Two kinds of chemistry meet at this site on a bacterial nuclear transport factor 2 family protein. Aromatic and aliphatic side chains offer nonpolar surface to bury, but arginines, glutamates and an aspartate lie among them, so an antibody must cover the greasy parts without stranding the charges.

Target sequence: MPSHEEAIALFARRRDAWLGEDVDAYLALWAEDMTFQSPVHESPLRGRAAFGELVRRSFAFSRPVAFEFTHIAVHGATVLAEWKIAIERRDGGRRIEWWGMSVAEIHDGLIHTWREYWNPAVFTL

Starting antibody Fv: VH: EVQLVESGGGLVQPGGSLRLSCVASGLTIKDYFFSWVRQAPGKGLEWVSAITTYKDYTYYSDSVKGRFTISRDSSMNTLYLQMDSLRVEDTAVYFCARIRPSGKFTPYGGPYTLAYWGQGTLVTVSS VL: QSVVTQPPSVSAAPGQKVTISCSGGSFSSLFYAFSWYQQLPGTAPKLLIYDDDKRPSGIPDRFSGSKSGTSATLDITGLQTGDEADYYCGTTDDSAISFVFGGGTKLTVL

A model of the two together, with the target as the first chain:
Amino acid sequence: MPSHEEAIALFARRRDAWLGEDVDAYLALWAEDMTFQSPVHESPLRGRAAFGELVRRSFAFSRPVAFEFTHIAVHGATVLAEWKIAIERRDGGRRIEWWGMSVAEIHDGLIHTWREYWNPAVFTL
Amino acid sequence: EVQLVESGGGLVQPGGSLRLSCVASGLTIKDYFFSWVRQAPGKGLEWVSAITTYKDYTYYSDSVKGRFTISRDSSMNTLYLQMDSLRVEDTAVYFCARIRPSGKFTPYGGPYTLAYWGQGTLVTVSS
Amino acid sequence: QSVVTQPPSVSAAPGQKVTISCSGGSFSSLFYAFSWYQQLPGTAPKLLIYDDDKRPSGIPDRFSGSKSGTSATLDITGLQTGDEADYYCGTTDDSAISFVFGGGTKLTVL
Repeated sequence: MPSHEEAIALFARRRDAWLGEDVDAYLALWAEDMTFQSPVHESPLRGRAAFGELVRRSFAFSRPVAFEFTHIAVHGATVLAEWKIAIERRDGGRRIEWWGMSVAEIHDGLIHTWREYWNPAVFTL
Repeated sequence: EVQLVESGGGLVQPGGSLRLSCVASGLTIKDYFFSWVRQAPGKGLEWVSAITTYKDYTYYSDSVKGRFTISRDSSMNTLYLQMDSLRVEDTAVYFCARIRPSGKFTPYGGPYTLAYWGQGTLVTVSS
Repeated sequence: QSVVTQPPSVSAAPGQKVTISCSGGSFSSLFYAFSWYQQLPGTAPKLLIYDDDKRPSGIPDRFSGSKSGTSATLDITGLQTGDEADYYCGTTDDSAISFVFGGGTKLTVL
């Protein structure tokens, strides 16, 4: 469904919304019944409402500093992405940078599933 | 030295309202996250509400959601808990506490502790 | 819903050691942290242990915490009569900012 150009444009909007701390614009990129999985989740987080609370909590604790999608590959509705990201903790200014890979399913210009893979040791101590 | 002093507790009838205050000294209240915790007579601790620094996002336990409102006034260095539609089961000592975020952090926020506590103020809800 | 379980009471003689356990909830995440609180009779709670095993300034080293698998523990050595109190563990839910306390453990020093 998505072209490579459409995936790039979608992820650019995601980056801009995240860097701008624009929760409504960020959530508008996701399907209502979406799922989200990361190394800190034992099972997928389900639904845009629950994801919205996770996003608000993320901004409550961290200031977005940088976000870059470095590689994007498209196969049908499946999109693979490599990215780099940075935050700064609001409770002491500690800057944390990391990178990872994600597998997304994109339908009708919306993210329906997102699984991300990164090294959780970056966040221990 | 950090001090948190609660006030505004008292006796109120079911359906009534109270506003609790927590005055801070030794810290600037706008710079930290805070929580209210309550303890019914003879019972354990129950988390009630929290407020963050970024856009003053607020969070509530299910038992108080829609009835209680946490807020702060930076000019008065004071945290508030507005309690409306009070019920007998809201009878408790109410503590304010400063949240200390954990060093065990995630991209999506992280765990926290309740580092500094006030001495509490008693709210009694009865006819 | 996370449920955090503690024994309702423990006891030991002065000078002895006690261990208080805390279990339940979603403990498989590397990013969960437990804290421990002491509440002396008629007083407000006080933080004893944060981030599983760290002591705030002023807490003696005979209080220690640890985490293993799905459990957290508080060890108190060299028990003193002044240690009689209620002890609570606490943690946060991984899906929300909500804080969860255990039911509390009454320590009696006999």

All structures and outcomes here are computed predictions, untested by experiment. Numbering runs sequentially along each chain, not by an antibody scheme. Antibody residues are marked heavy-chain or light-chain, and unmarked residues belong to the target. Each round mutates the template, the best design so far.

The first round makes heavy-chain Y57W/G103S/P107E. The tyrosine rests on Arg56 and Ala60, the glycine grazes the target near Arg89, and the proline sits against Trp98, Trp118 and Phe123. The variant ranks far worse. The tryptophan keeps only Arg56, while the glutamate hydrogen-bonds to Ser58 but loses Trp118. Burying a carboxylate among aromatic rings is a likely cost.

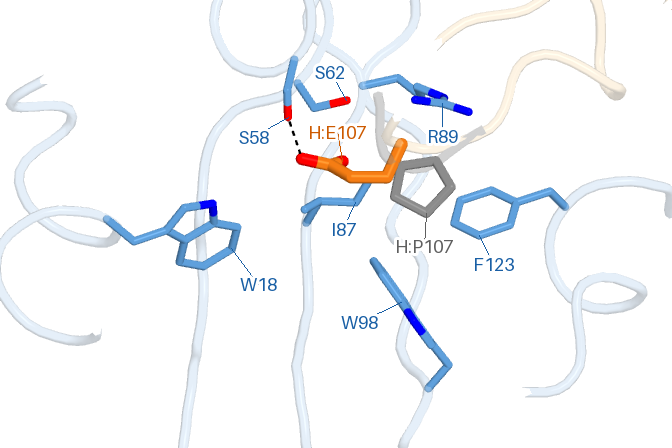
Heavy-chain P107E near Ser58, Trp98 and Phe123, with the old side chain gray, the new one orange and target residues blue. Each close-up shows one of several predicted models, with close polar atoms joined by dashes; some don't hold up in repeat predictions, and the text doesn't count them.

Next comes heavy-chain F33R/Y57I/T106S/Y108R. Heavy-chain Phe33 touches Phe61, position 57 meets Arg56 and Ala60, and the threonine touches Val40. Heavy-chain Tyr108 fills a pocket of Phe36, Ser38, Val40, His41 and Leu54, hydrogen-bonding to Glu116. This ranks far worse, and no reliable binding mode emerges. The arginines are plausible culprits, since both put charge where a ring met nonpolar surface.

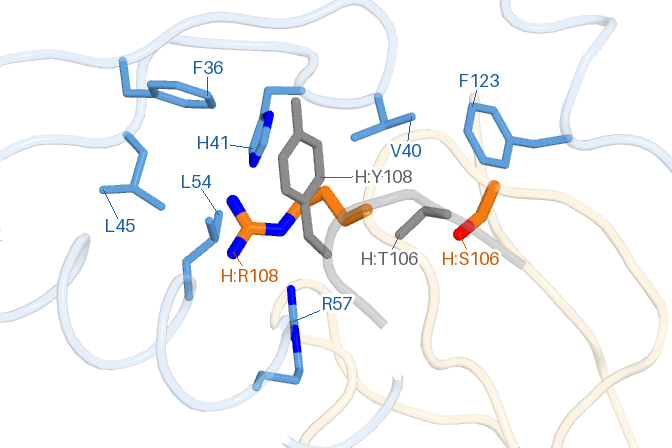
Heavy-chain Y108R/T106S overlaid on the earlier pose, near Phe36, Val40, His41 and Leu54.

Heavy-chain F33W/Y57I/P101L/T106S repeats two of those mutations, gives the Phe61 contact a larger ring, and replaces a proline lying against Asp91. It ranks better and becomes the template. The tryptophan spans Ala60 and Phe61, and the leucine adds Phe61 to Asp91. Fuller burial of Phe61 by the heavy chain may outweigh the contacts that fade at positions 57 and 106 and at light-chain Ile97.

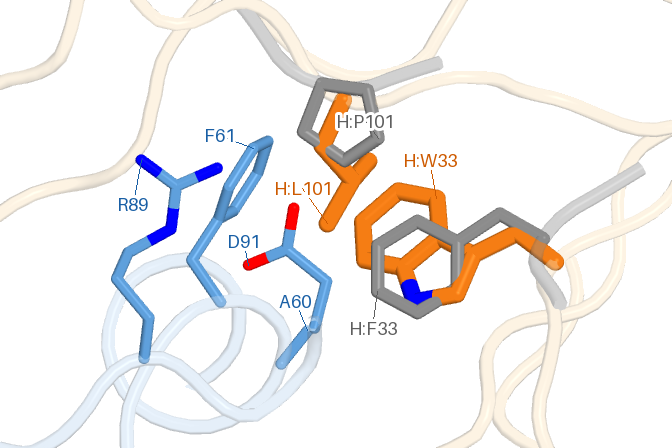
Heavy-chain P101L/F33W beside Ala60, Phe61 and Asp91.

Heavy-chain I57Y/K104I with light-chain F99V changes residues that have no stable hold on the target. The ranking improves, and all three carry forward. The restored tyrosine lies on Arg56 again, a favorable pairing of ring and cation that may explain the gain, though the other mutations could act indirectly.

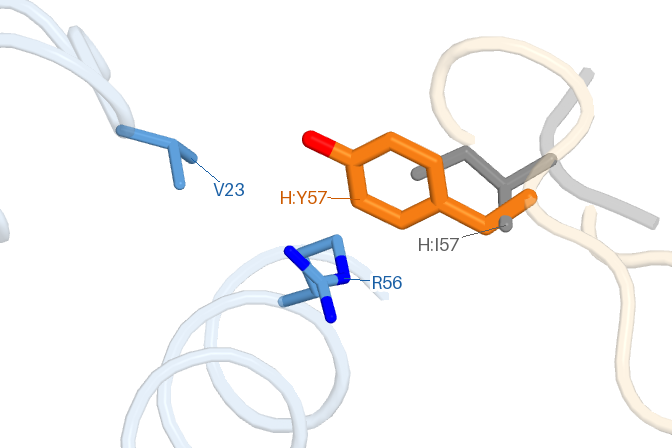
Heavy-chain I57Y with Val23 and Arg56.

The fifth round combines heavy-chain F105I with light-chain K54E/A96S. The phenylalanine contacts Arg89, Arg94, Ile96 and Phe123, the lysine is free of the target, and the alanine brushes Arg57. The ranking is essentially level, so the template stays. Isoleucine keeps the same partners, suggesting that this patch does not require an aromatic ring.

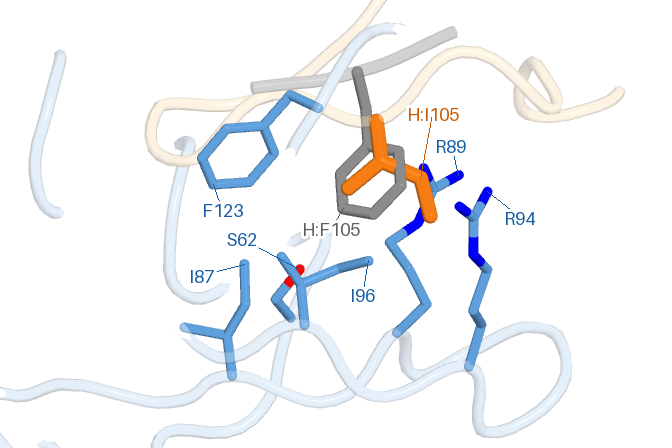
Heavy-chain F105I among Arg89, Arg94, Ile96 and Phe123.

Heavy-chain W33P/F105P/S106Y/Y108F alters the tryptophan on Ala60 and Phe61, that same phenylalanine, a serine skimming Phe123, and the pocket tyrosine. The result ranks far worse. Position 33 lets go, position 105 loses Phe123, and the pocket ring retains only Phe36, His41 and Leu54. The prolines remove packing surface and may distort their loops, but no single mutation can be blamed.

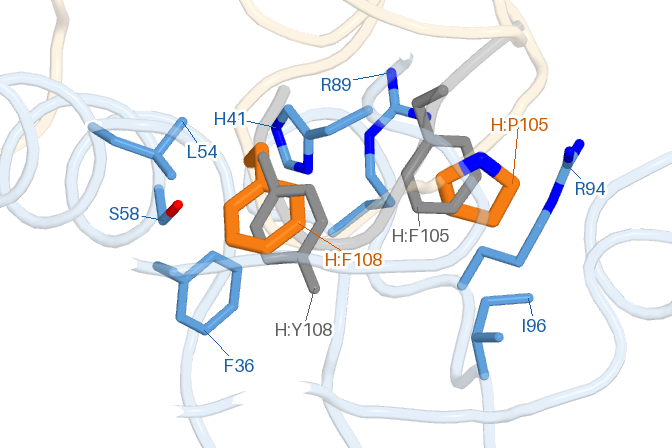
Heavy-chain Y108F/F105P with Phe36, His41, Leu54, Arg89 and Ile96.

In heavy-chain W33P/G103D with light-chain I97F, the tryptophan starts on Ala60 and Phe61, the glycine near Arg89 and Arg94, and the isoleucine on Arg57. This one ranks worse. The new phenylalanine reaches Ala60 and Phe61, which the proline abandons, and the aspartate lands near Asp91. Repulsion and lost hydrogen bonds to Arg57 probably contribute.

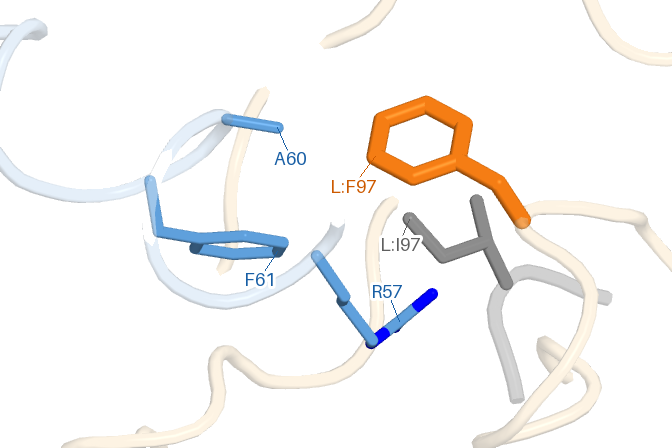
Light-chain I97F beside Arg57, Ala60 and Phe61.

Round eight pairs heavy-chain W33L/S102Y/Y108E with light-chain I97Y. These replace the tryptophan over Phe61, a serine with a backbone hydrogen bond to Arg89, the pocket tyrosine and the isoleucine on Arg57. It ranks far worse, with no dependable placement on the target. A glutamate in the largely nonpolar pocket, which already holds Glu116, is a likely liability.

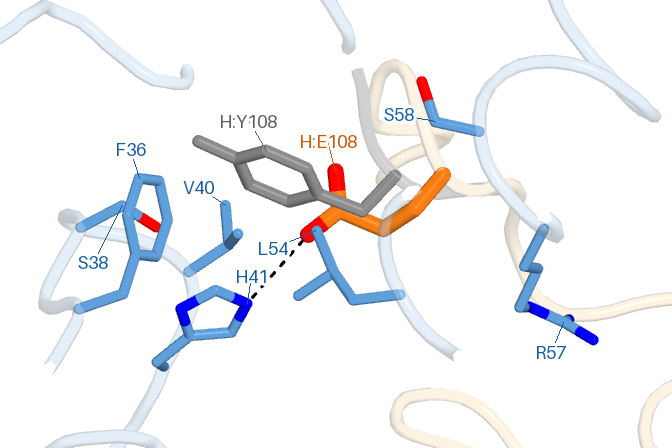
Heavy-chain Y108E with Phe36, Val40, His41 and Leu54.

Heavy-chain Y54V/Y57W/Y59R/S106W follows. Heavy-chain Tyr54 hydrogen-bonds to Glu21 and packs against Phe59, Ala60 and Arg90. Position 57 rests on Arg56, position 59 grazes Glu53, Arg56 and Arg57, and the serine skims Phe123. The design ranks far worse. Valine gives up Glu21 and Phe59. The tryptophan at 106 gains Val40, Pro120 and Phe123, but perhaps crowds heavy-chain Phe105, which loses Arg94 and Phe123.

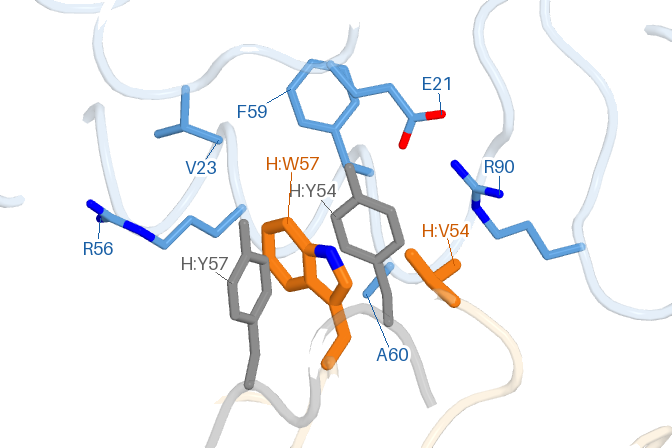
Heavy-chain Y54V/Y57W near Glu21, Arg56, Phe59, Ala60 and Arg90.

Heavy-chain G103K/Y108F joins light-chain F27K/A96S in the tenth round. Only the pocket tyrosine, with its bond to Glu116, is closely engaged; the glycine and alanine brush arginines, and the light-chain phenylalanine has no steady partner. The variant ranks better and takes over as the template. The new ring keeps the pocket packing, including Trp118, without the Glu116 bond, and light-chain Ile97 regains Phe61. The hydroxyl therefore seems dispensable, although the contacts do not establish which mutation helps.

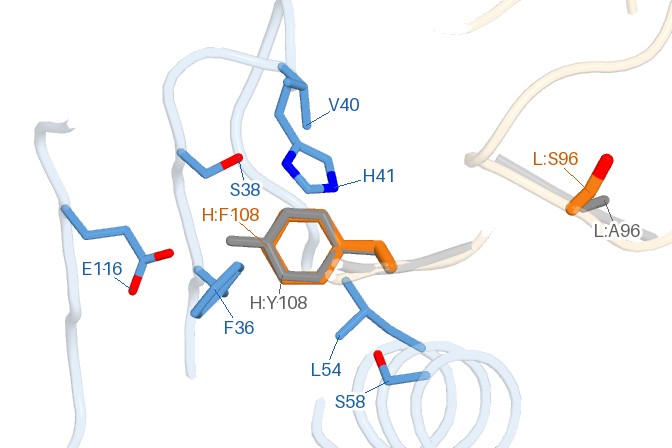
Heavy-chain Y108F and light-chain A96S, with Phe36, His41, Leu54 and Glu116.

Heavy-chain Y54D/L101V/F108I with light-chain L30W changes the tyrosine on Glu21, the leucine on Phe61 and Asp91, the pocket ring, and a leucine on Pro120. The ranking is far worse. The aspartate forms a salt bridge with Arg90 and the tryptophan adds Val40, but the isoleucine packs only on Val40 and Leu54. The gains apparently cannot repay the loss of two well-seated rings.

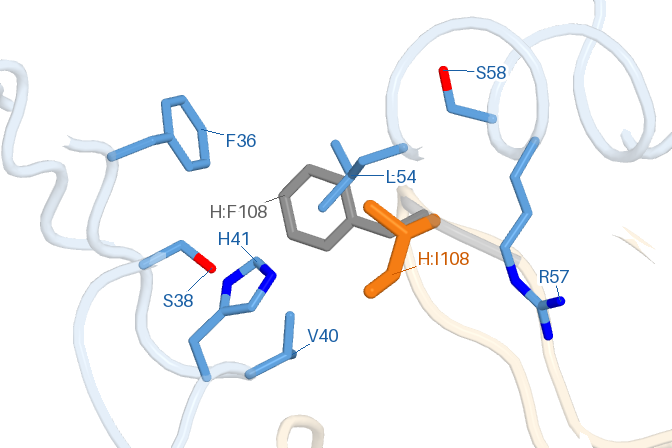
Heavy-chain F108I with Phe36, Val40, His41 and Leu54.

The twelfth round is heavy-chain Y57F/Y59M/I104V/P107I. Position 57 lies on Arg56, and positions 59 and 104 make only glancing contact. The proline meets Trp98, Trp118 and Phe123, with a backbone hydrogen bond to Ser58. Again the variant ranks far worse. Isoleucine at 107 reaches Ile87 and Trp98 but loses the proline's other partners. Since both charged and nonpolar replacements lose Trp118, proline's shape may be what matters.

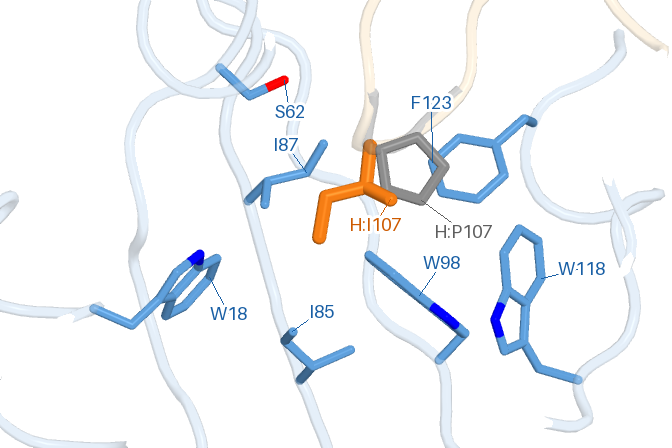
Heavy-chain P107I among Ile87, Trp98, Trp118 and Phe123.

Heavy-chain S102G/F105S with light-chain D94I/S95R replaces the phenylalanine on the Ile96 patch and residues whose backbones bond to Arg89 or Arg57. It ranks worse. Those backbone bonds survive, and the light chain adds Val40 and His41. Serine at 105, however, trades all its packing for a hydrogen bond to Arg89, probably a poor exchange.

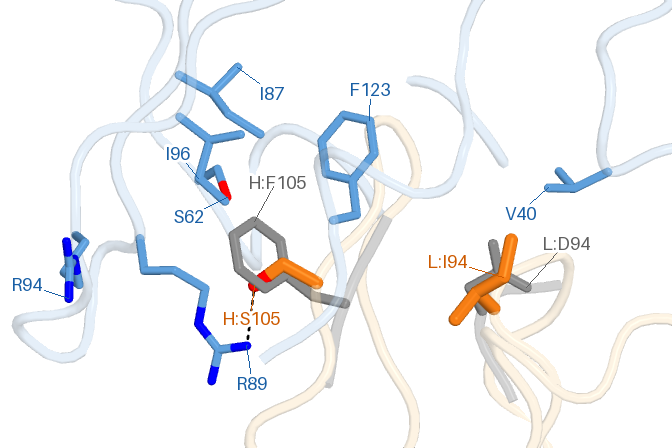
Heavy-chain F105S and light-chain D94I, with Val40, Arg89, Ile96 and Phe123.

Heavy-chain W33L/Y54M/F105W/F108Q changes the rings on Phe61, Glu21, the Ile96 patch and the pocket. This combination ranks far worse. The new tryptophan packs broadly, but leucine and methionine hardly reach the target, and glutamine packs only against Leu54. Losing several aromatic anchors likely overwhelms any local gain.

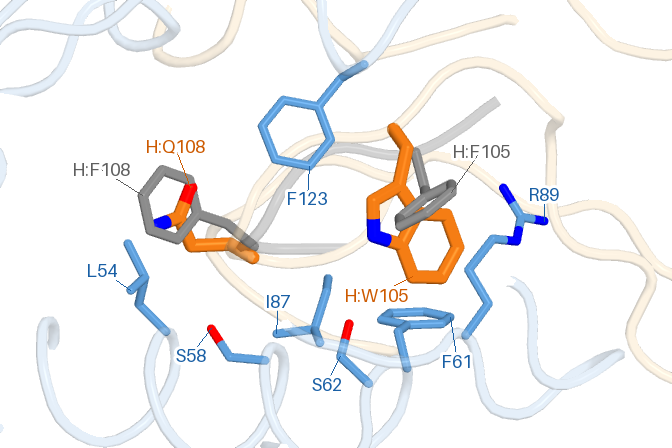
Heavy-chain F108Q/F105W with Leu54, Phe61, Arg89 and Phe123.

Heavy-chain Y57D/L101F/F105V/F108Y mutates the tyrosine on Arg56, the leucine on Phe61 and Asp91, and the phenylalanines on the Ile96 patch and in the pocket. It too ranks far worse. Aspartate scarcely meets Arg56, and valine keeps only Arg89. The pocket tyrosine regains Glu116 but packs less widely. Because tyrosine served there in earlier templates, the smaller residues at 57 and 105 are likelier causes.

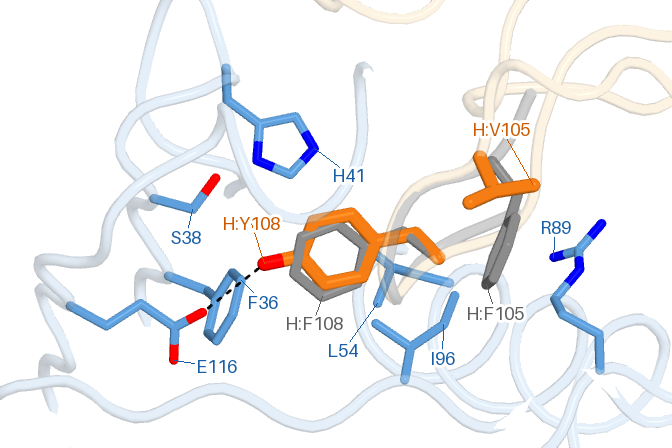
Heavy-chain F108Y/F105V with Phe36, His41, Arg89, Ile96 and Glu116.

The best design is the template from round ten, which ranks far better than the start and has a confidently predicted interface. It carries heavy-chain F33W/P101L/G103K/K104I/T106S/Y108F and light-chain F27K/A96S/F99V.

Final sequences: VH: EVQLVESGGGLVQPGGSLRLSCVASGLTIKDYWFSWVRQAPGKGLEWVSAITTYKDYTYYSDSVKGRFTISRDSSMNTLYLQMDSLRVEDTAVYFCARIRLSKIFSPFGGPYTLAYWGQGTLVTVSS VL: QSVVTQPPSVSAAPGQKVTISCSGGSKSSLFYAFSWYQQLPGTAPKLLIYDDDKRPSGIPDRFSGSKSGTSATLDITGLQTGDEADYYCGTTDDSSISVVFGGGTKLTVL

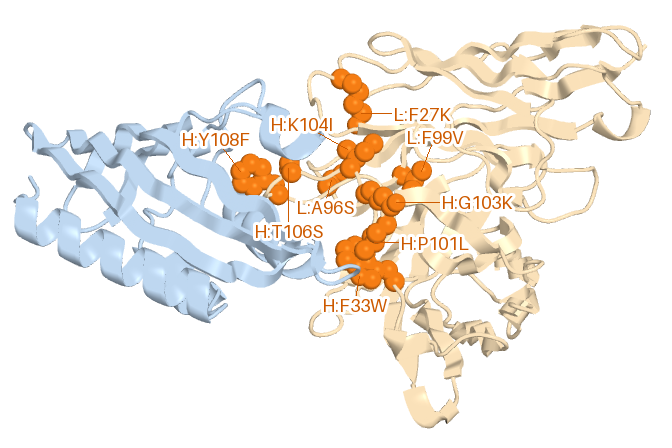
The final complex, with the target pale blue, the antibody pale orange and the side chains changed from the start as orange spheres.

The predictions favor a nonpolar core built on the third heavy-chain loop: phenylalanine or tyrosine at 108 for the Phe36 pocket, proline at 107 against Trp98 and Trp118, and phenylalanine or isoleucine at 105 on Ile96 and Phe123. Around it, they favor heavy-chain Trp33 and Leu101 over Phe61, heavy-chain Tyr54 at Glu21, and heavy-chain Tyr57 on Arg56. Light-chain Leu30 and Phe31 cover the edge at Pro120 and Phe123, while backbone hydrogen bonds engage Arg57 and Arg89. Since every round changes several residues, the cautions are inferences too: avoid charge at heavy-chain 107 and 108, shrinking the aromatic anchors, and trading broad packing for an isolated polar contact.